Editing a minibinder against a Campylobacter DUF177 domain protein

Target, the DUF177 protein or possibly one domain of it: MKIRFDRLSAIPINFESSIDEVKFSGNIKKFSLNLAKCDGYLTGKLDHICDSCGADIVLNLNEELNLYLSDGIYKDKDDELSNTIEFYNGQIDTDEILISELEAYKSDYFYCDKCKILKGE

Starting binder, 65 residues: GYRFELTPAIIRGKPRYYLYIYEPNRPKPQVVVIPKKGNNYSYRKKFGLSLREIREAFLELLRRQ

Computed backbone of the complex, before any changes:
Amino acid sequence: MKIRFDRLSAIPINFESSIDEVKFSGNIKKFSLNLAKCDGYLTGKLDHICDSCGADIVLNLNEELNLYLSDGIYKDKDDELSNTIEFYNGQIDTDEILISELEAYKSDYFYCDKCKILKGE
Amino acid sequence: GYRFELTPAIIRGKPRYYLYIYEPNRPKPQVVVIPKKGNNYSYRKKFGLSLREIREAFLELLRRQ
Repeated sequence: MKIRFDRLSAIPINFESSIDEVKFSGNIKKFSLNLAKCDGYLTGKLDHICDSCGADIVLNLNEELNLYLSDGIYKDKDDELSNTIEFYNGQIDTDEILISELEAYKSDYFYCDKCKILKGE
Repeated sequence: GYRFELTPAIIRGKPRYYLYIYEPNRPKPQVVVIPKKGNNYSYRKKFGLSLREIREAFLELLRRQ
């Protein structure tokens, strides 16, 4: 779903994006002059592999995502943790956010049930 | 320190880049997906890197492509 930044207001708008068996849904609102706030959920099923033995596994997603969407370069003046995405050309694309968040989620370590027992969880 | 690799990809018919970020003591890289049409994304809270550092690494690797 493509959303123009200049059409955002303090009133949140709903969005939904999907890829395969994964859904990303929530709302986006204007937060400040150059920022939007995205509050949503990543839900569904994701095929993956065990990071120890390489066995096929299925991840059941139920992740809350709270993101800031920056219109252009975001200058971070402190090192407090925040999830911020820069977008350009005045357009927010929630399909691109979904793809990006899925790859970031998969960057963590996941194990099949057998390997969880061997590693002590 | 940190090492970076850039791989072009096509996902759902649209070009993107995968920026792989290798931390010194972590065998599995972290991944940033960067659309070719100008949207940038970063995970500052897990990387120890700023958005600027991620963006600079991406642009340097892209120049070598």

The site was largely acidic. A target helix running through Glu96, Ile99, Glu103 and Ser107 met the binder's strands. Beside it, target loop residues Asp51, Asp108 and Tyr109 received binder Lys28. A target strand around Thr84 and Glu86, with nearby Tyr74 and Tyr88, faced a long binder loop and the binder's helix. All structures and binding changes here came from a computational model assessing predicted interfaces; nothing was measured.

Trial 1 put lysine in place of Pro27, arginine in place of Gln30, phenylalanine in place of Tyr41 and alanine in place of Ser42 in the starting binder. The modelled interface improved. Binder Tyr41 had rested on target Ile85, whereas Phe41 lay against Tyr88 and formed a backbone-to-backbone hydrogen bond with Glu86. The binder also gained a hydrogen bond from its Lys27 backbone to target Tyr109 and a salt bridge from its Arg26 to Asp108. Credit could not be divided, and all four edits were carried forward.

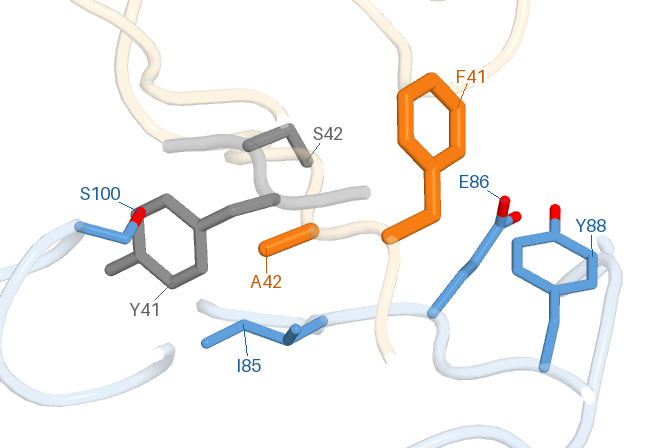
Phenylalanine in place of Tyr41 and alanine in place of Ser42 near target Ile85, Glu86 and Tyr88, with the old binder overlaid on the new pose (old side chains gray, new orange, target blue). Only one of the repeated predictions is pictured each time, with dashes for its possible hydrogen bonds; the text goes by what most predictions agree on, which may be fewer bonds.

In trial 2, asparagine in place of Lys45 and proline in place of Ser50 raised predicted affinity. Binder Lys45 had reached target Glu80 and Ser82; Asn45 instead settled against Thr84 and hydrogen-bonded to its backbone, plausibly fastening the loop along the target strand. Binder Pro50 only grazed target Asp76, as serine had, but the backbone of binder Arg52 gained a hydrogen bond there. Both edits joined the running best.

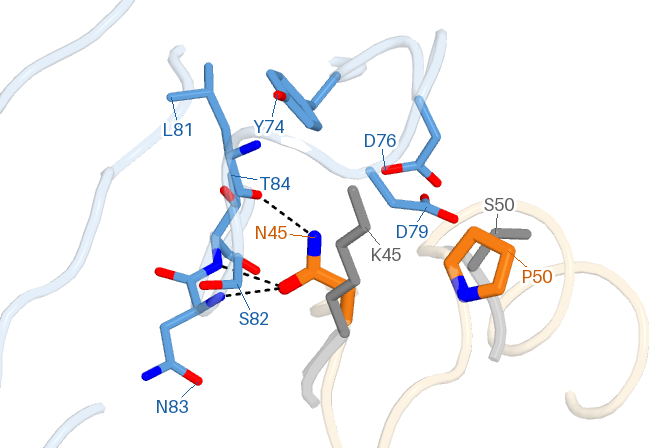
Asparagine in place of Lys45 and proline in place of Ser50, near target Asp76, Ser82 and Thr84.

Trial 3 combined tyrosine in place of Lys28, asparagine in place of Val31, lysine in place of Leu51 and histidine in place of Arg55. It came out far behind the running best in the prediction. No reliable pose emerged. The edits removed side chains that had formed salt bridges with target Asp51 and Glu86 and packed against Ser107 and Tyr74, any of which could have mattered.

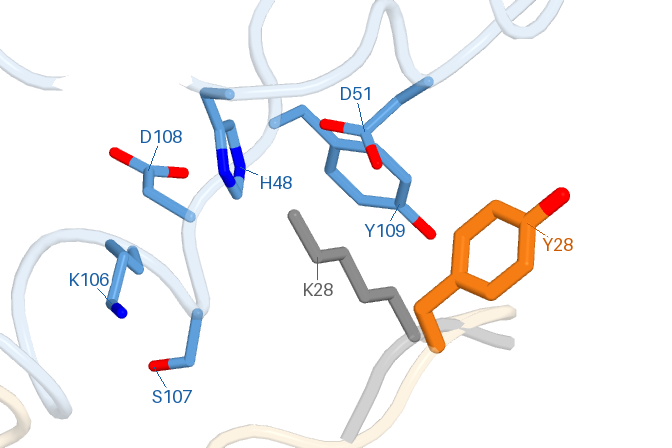
Tyrosine in place of Lys28, overlaid on the earlier pose near target Asp51, Asp108 and Tyr109.

With lysine in place of both Tyr18 and Asn45, trial 4 underperformed badly in silico. The binder could not be placed with confidence. Its Tyr18 had lain against target Glu103, and its Asn45 against Thr84. Earlier designs had docked with lysine at 45, so that reversion alone seemed an incomplete explanation.

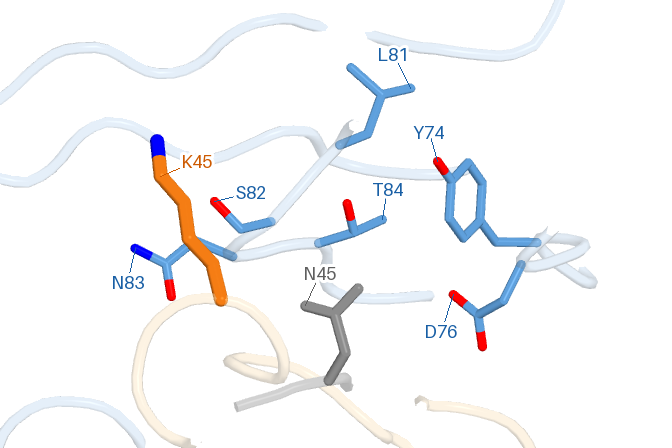
Lysine in place of Asn45, overlaid on the earlier pose near target Ser82, Asn83 and Thr84.

Trial 5 introduced arginine in place of Asn40 and histidine in place of Asn45. Predicted affinity fell sharply. Binder Arg40 stayed against target Tyr88, but His45 bonded to the backbone of Ser82 rather than Thr84. Hydrogen bonds to target Ser100 and Asp76 also disappeared, suggesting that the loop sat less well.

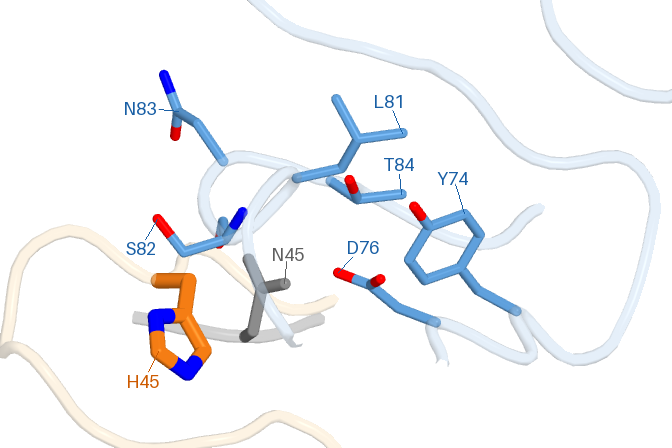
Histidine in place of Asn45, near target Ser82 and Thr84.

Trial 6 carried glutamate in place of Lys14, arginine in place of Tyr18, leucine in place of Arg26 and alanine in place of Arg30. The modelled interface deteriorated greatly. A like-charge encounter with target Lys2 was relieved, and binder Arg18 paired with Glu103. However, the salt bridges to target Asp108 vanished, as did the hydrogen bonds from binder positions 26 and 31 to Ser107. Those losses probably outweighed the gains.

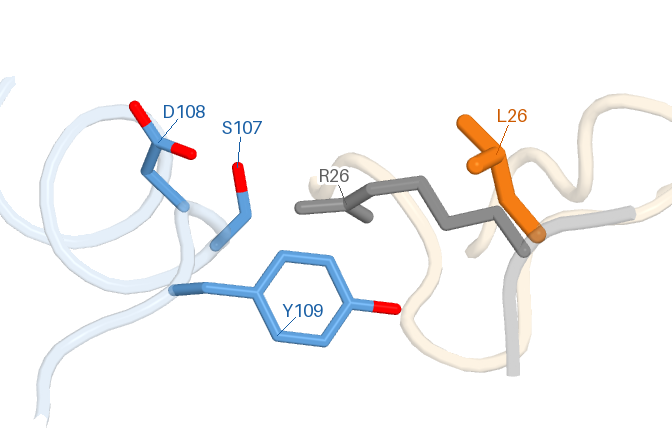
Leucine in place of Arg26, near target Ser107, Asp108 and Tyr109.

In trial 7, glutamate in place of Arg12, glutamine in place of Arg26, alanine in place of Pro29 and tyrosine in place of Phe47 greatly decreased predicted affinity. Binder Glu12 still reached target Ile19, but the shorter, neutral Gln26 gave up arginine's hold on target Ser107, Asp108 and Tyr109. Binder Tyr47 merely brushed target Ala104, where phenylalanine had packed. Either loss could have contributed.

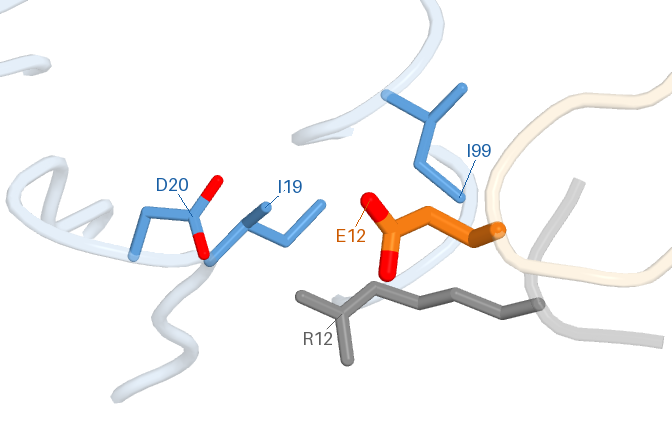
Glutamate in place of Arg12, near target Ile19, Asp20 and Ile99.

Trial 8, with histidine in place of Val31 and tyrosine in place of Phe47, finished far behind in the prediction. Binder His31 hydrogen-bonded to target Glu103 but lacked valine's backbone bond to Ser107, and binder Tyr47 bonded to the target's Ala104 backbone. The binder also lost its Arg30 salt bridge to Asp108 and its Tyr43 backbone pairing with Glu86. The larger polar side chains may have displaced better contacts.

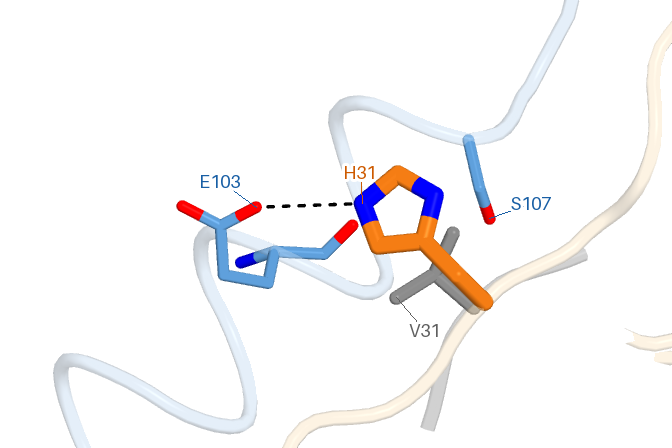
Histidine in place of Val31, near target Glu103 and Ser107.

Trial 9 placed lysine in place of Tyr18 and proline in place of Asn45, and predicted affinity fell steeply. Binder Lys18 formed a salt bridge with target Glu103, but the pose moved and backbone bonds to target Thr84, Glu86 and Ser107 were lost. Proline, now against target Asn83, has no amide hydrogen to donate and probably suited the strand edge poorly.

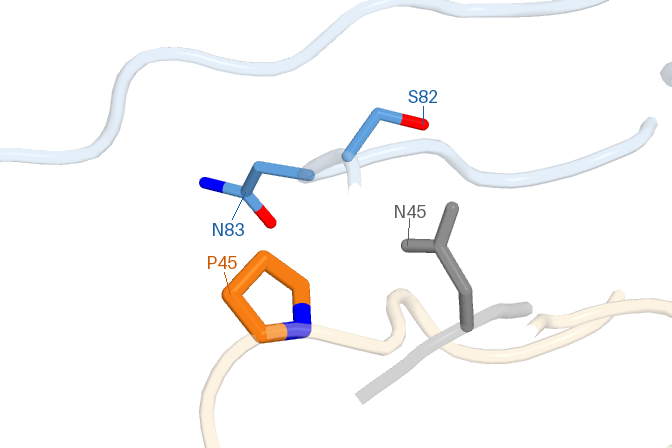
Proline in place of Asn45 near target Ser82 and Asn83, with the old binder overlaid on the new pose.

Trial 10 used isoleucine in place of Leu51 and tyrosine in place of Arg52. It outperformed the running best in silico. Binder Ile51 kept leucine's contacts with target Tyr74, Glu86 and Asp76, while Tyr52 lost a backbone bond to Asp76, so local contacts did not explain the gain. It may have arisen elsewhere, as binder Lys37 met target Tyr88 and the binder's Tyr43 backbone gained a bond to Glu86. Both edits were kept.

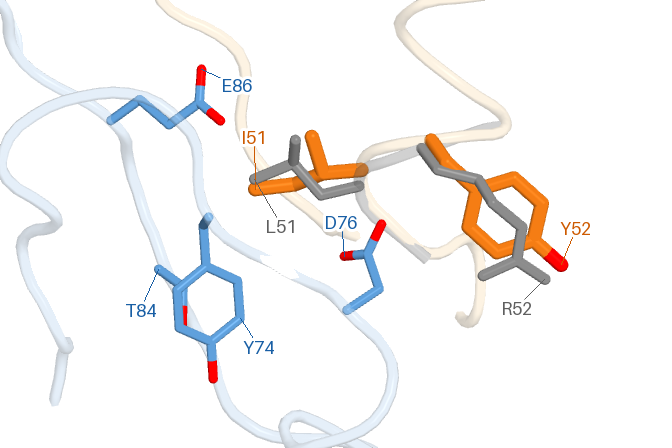
Isoleucine in place of Leu51 and tyrosine in place of Arg52, near target Tyr74, Asp76 and Glu86.

Histidine in place of both Arg30 and Pro35, in trial 11, made the modelled interface deteriorate severely. Binder His35 fitted against target Glu96 more closely than proline had, but His30, shorter than arginine and mostly uncharged, made no salt bridge with target Asp108. That loss, with fewer contacts at target Tyr88 and Glu86, offered a likely explanation.

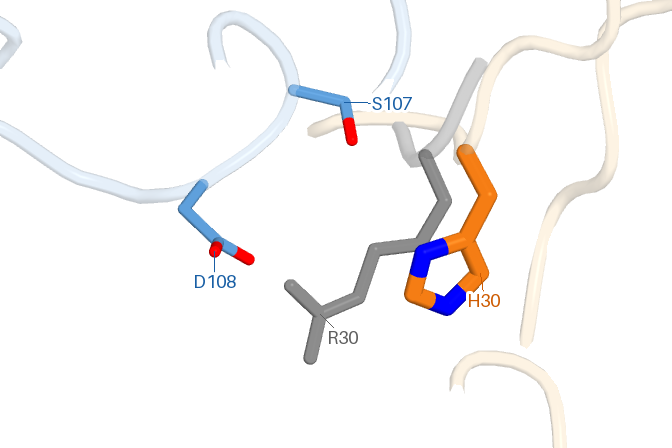
Histidine in place of Arg30, near target Ser107 and Asp108.

Trial 12 paired glutamate in place of Asn40 with phenylalanine in place of Asn45. There was a large decrease in predicted affinity. Binder Glu40 remained on target Tyr88, but Phe45 only skimmed the target from Leu81 to Thr84, without asparagine's hydrogen bonds. The bulky ring may have unseated the loop, since binder Lys37 and Ala42 also lost their packing against Tyr88.

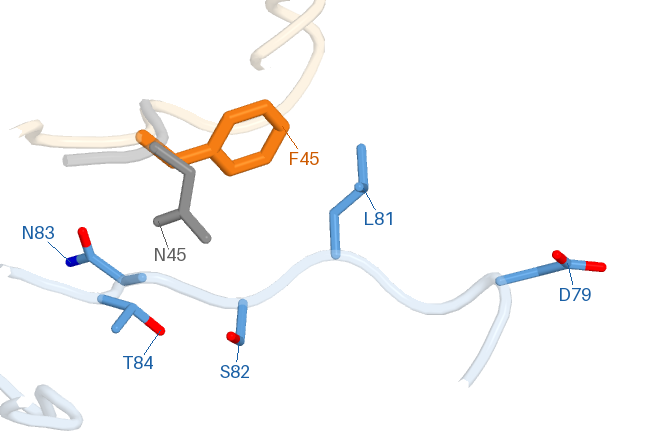
Phenylalanine in place of Asn45, near target Leu81 through Thr84.

In trial 13, alanine in place of Arg16 and glutamine in place of Asn40 left predicted affinity essentially unchanged. Binder Ala16 lost arginine's salt bridge with target Glu96 and its contact with Ile99, but binder Lys37 and Arg12 respectively took these up, which may have compensated. Binder Gln40 stayed on target Tyr88. Neither edit was kept.

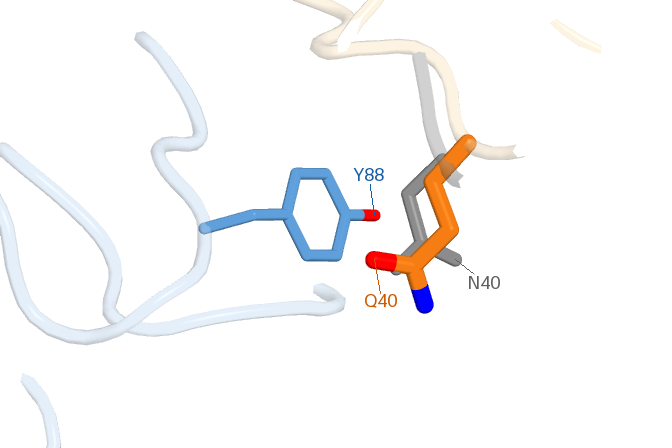
Glutamine in place of Asn40, beside target Tyr88.

Trial 14 brought methionine in place of Arg12, arginine in place of Lys14, leucine in place of Ala42 and leucine in place of Ile51. It came out behind in the prediction. Binder Arg14 gained salt bridges with target Asp93 and Glu96, but Met12 lost the one with Asp95 and drew back from Ile19. Binder Leu51 also lacked the backbone bond to target Asp76. No single edit could be blamed.

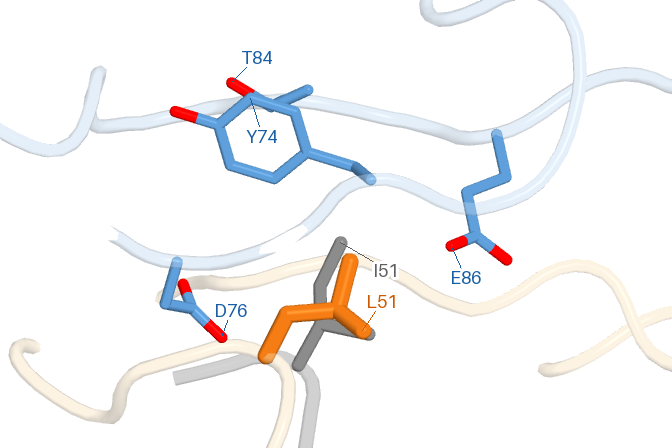
Leucine in place of Ile51, near target Tyr74, Asp76 and Glu86.

Trial 15, with phenylalanine in place of Tyr18 and leucine in place of Ala42, ran about level with the running best in silico. Binder Phe18 still lay against target Glu103 without tyrosine's hydrogen bond, suggesting that the hydroxyl was dispensable. Binder Leu42 kept contact with target Tyr88 and exchanged Glu86 for Phe87. The running best stayed as it was.

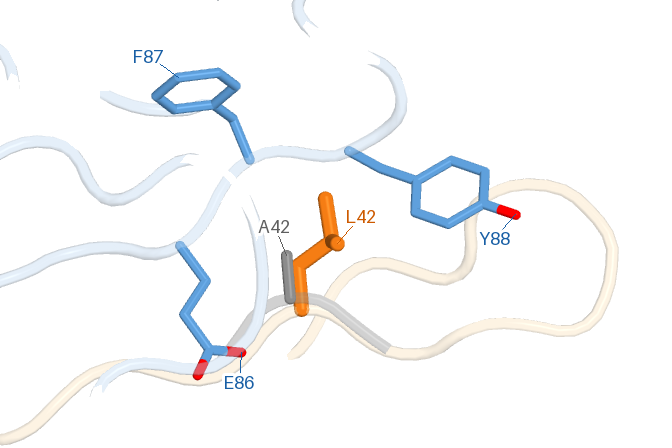
Leucine in place of Ala42, near target Glu86, Phe87 and Tyr88.

Trial 16 put isoleucine in place of Lys28 and leucine in place of Lys37. It underperformed by a wide margin in silico, and its placement was uncertain. Binder Lys28 had formed a salt bridge with target Asp51 and hydrogen bonds to the Lys106 and Asp108 backbones, which a hydrocarbon side chain cannot do. That seemed the likelier cause, though binder Lys37 had also lain against target Tyr88.

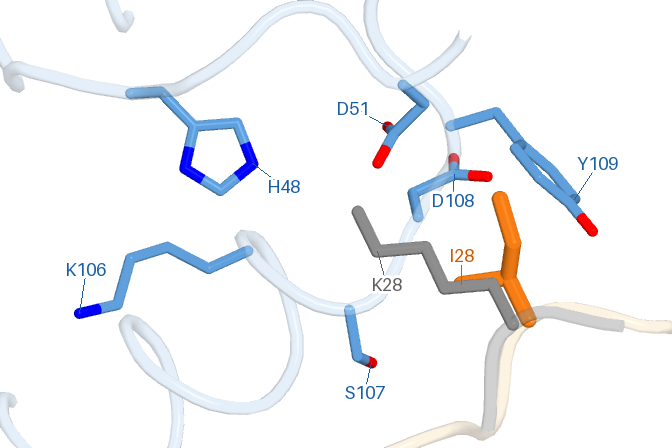
Isoleucine in place of Lys28, overlaid on the earlier pose near target Asp51, Lys106 and Asp108.

In trial 17, tyrosine in place of Lys28 and threonine in place of Asn45 produced a steep fall in predicted affinity. There was no trustworthy pose from which to read new contacts. Both replaced residues had been hydrogen-bonding anchors, one by target Asp51 and Asp108 and the other at Thr84, and both holds may have weakened.

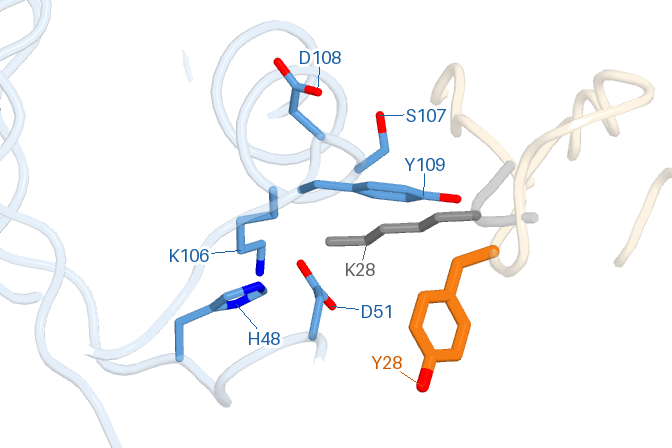
Tyrosine in place of Lys28, near target Asp51, Lys106 and Tyr109.

The best design overall came from trial 10 and finished far ahead of the start in the prediction, with a confidently modelled interface. It carried Lys27, Arg30, Phe41, Ala42, Asn45, Pro50, Ile51 and Tyr52.

Final binder: GYRFELTPAIIRGKPRYYLYIYEPNRKKPRVVVIPKKGNNFAYRNKFGLPIYEIREAFLELLRRQ

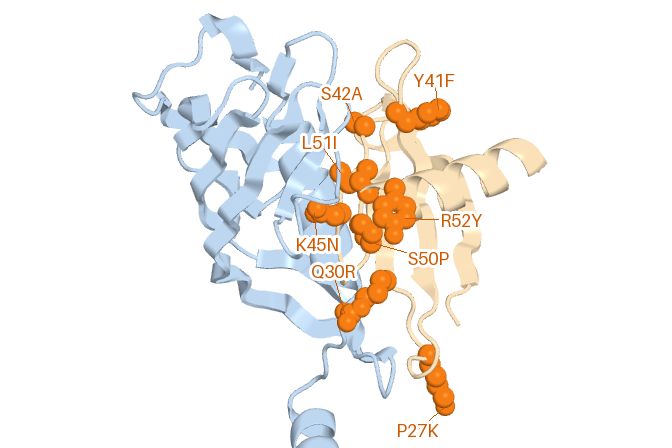
The whole final complex, with the target pale blue, the binder pale orange and side chains that differ from the start as orange spheres.

Because edits always came in groups, the lessons for single positions remained inferences. The predictions favored long, positively charged binder side chains at the target's acidic loops: Lys28 for Asp51 and nearby backbone, and Arg26 and Arg30 for Asp108. They also favored a binder loop paired along the target strand, with Tyr43 opposite Glu86 and a small polar Asn45 opposite Thr84, followed by an aliphatic residue at 51 against target Tyr74. Along the target helix, the favored binder had an aromatic ring at 18 against Glu103, a compact valine at 31 by Ser107, phenylalanine at 47 on Ala104, and basic residues at 44 and 46 for Glu101.

Binder positions 16, 40 and 42 appeared more tolerant. The predictions disfavored every combination that replaced Lys28, Arg26, Arg30 or Asn45, put a basic residue at 18, or added polarity at 31 or 47. New salt bridges did not rescue designs that lost established backbone hydrogen bonds.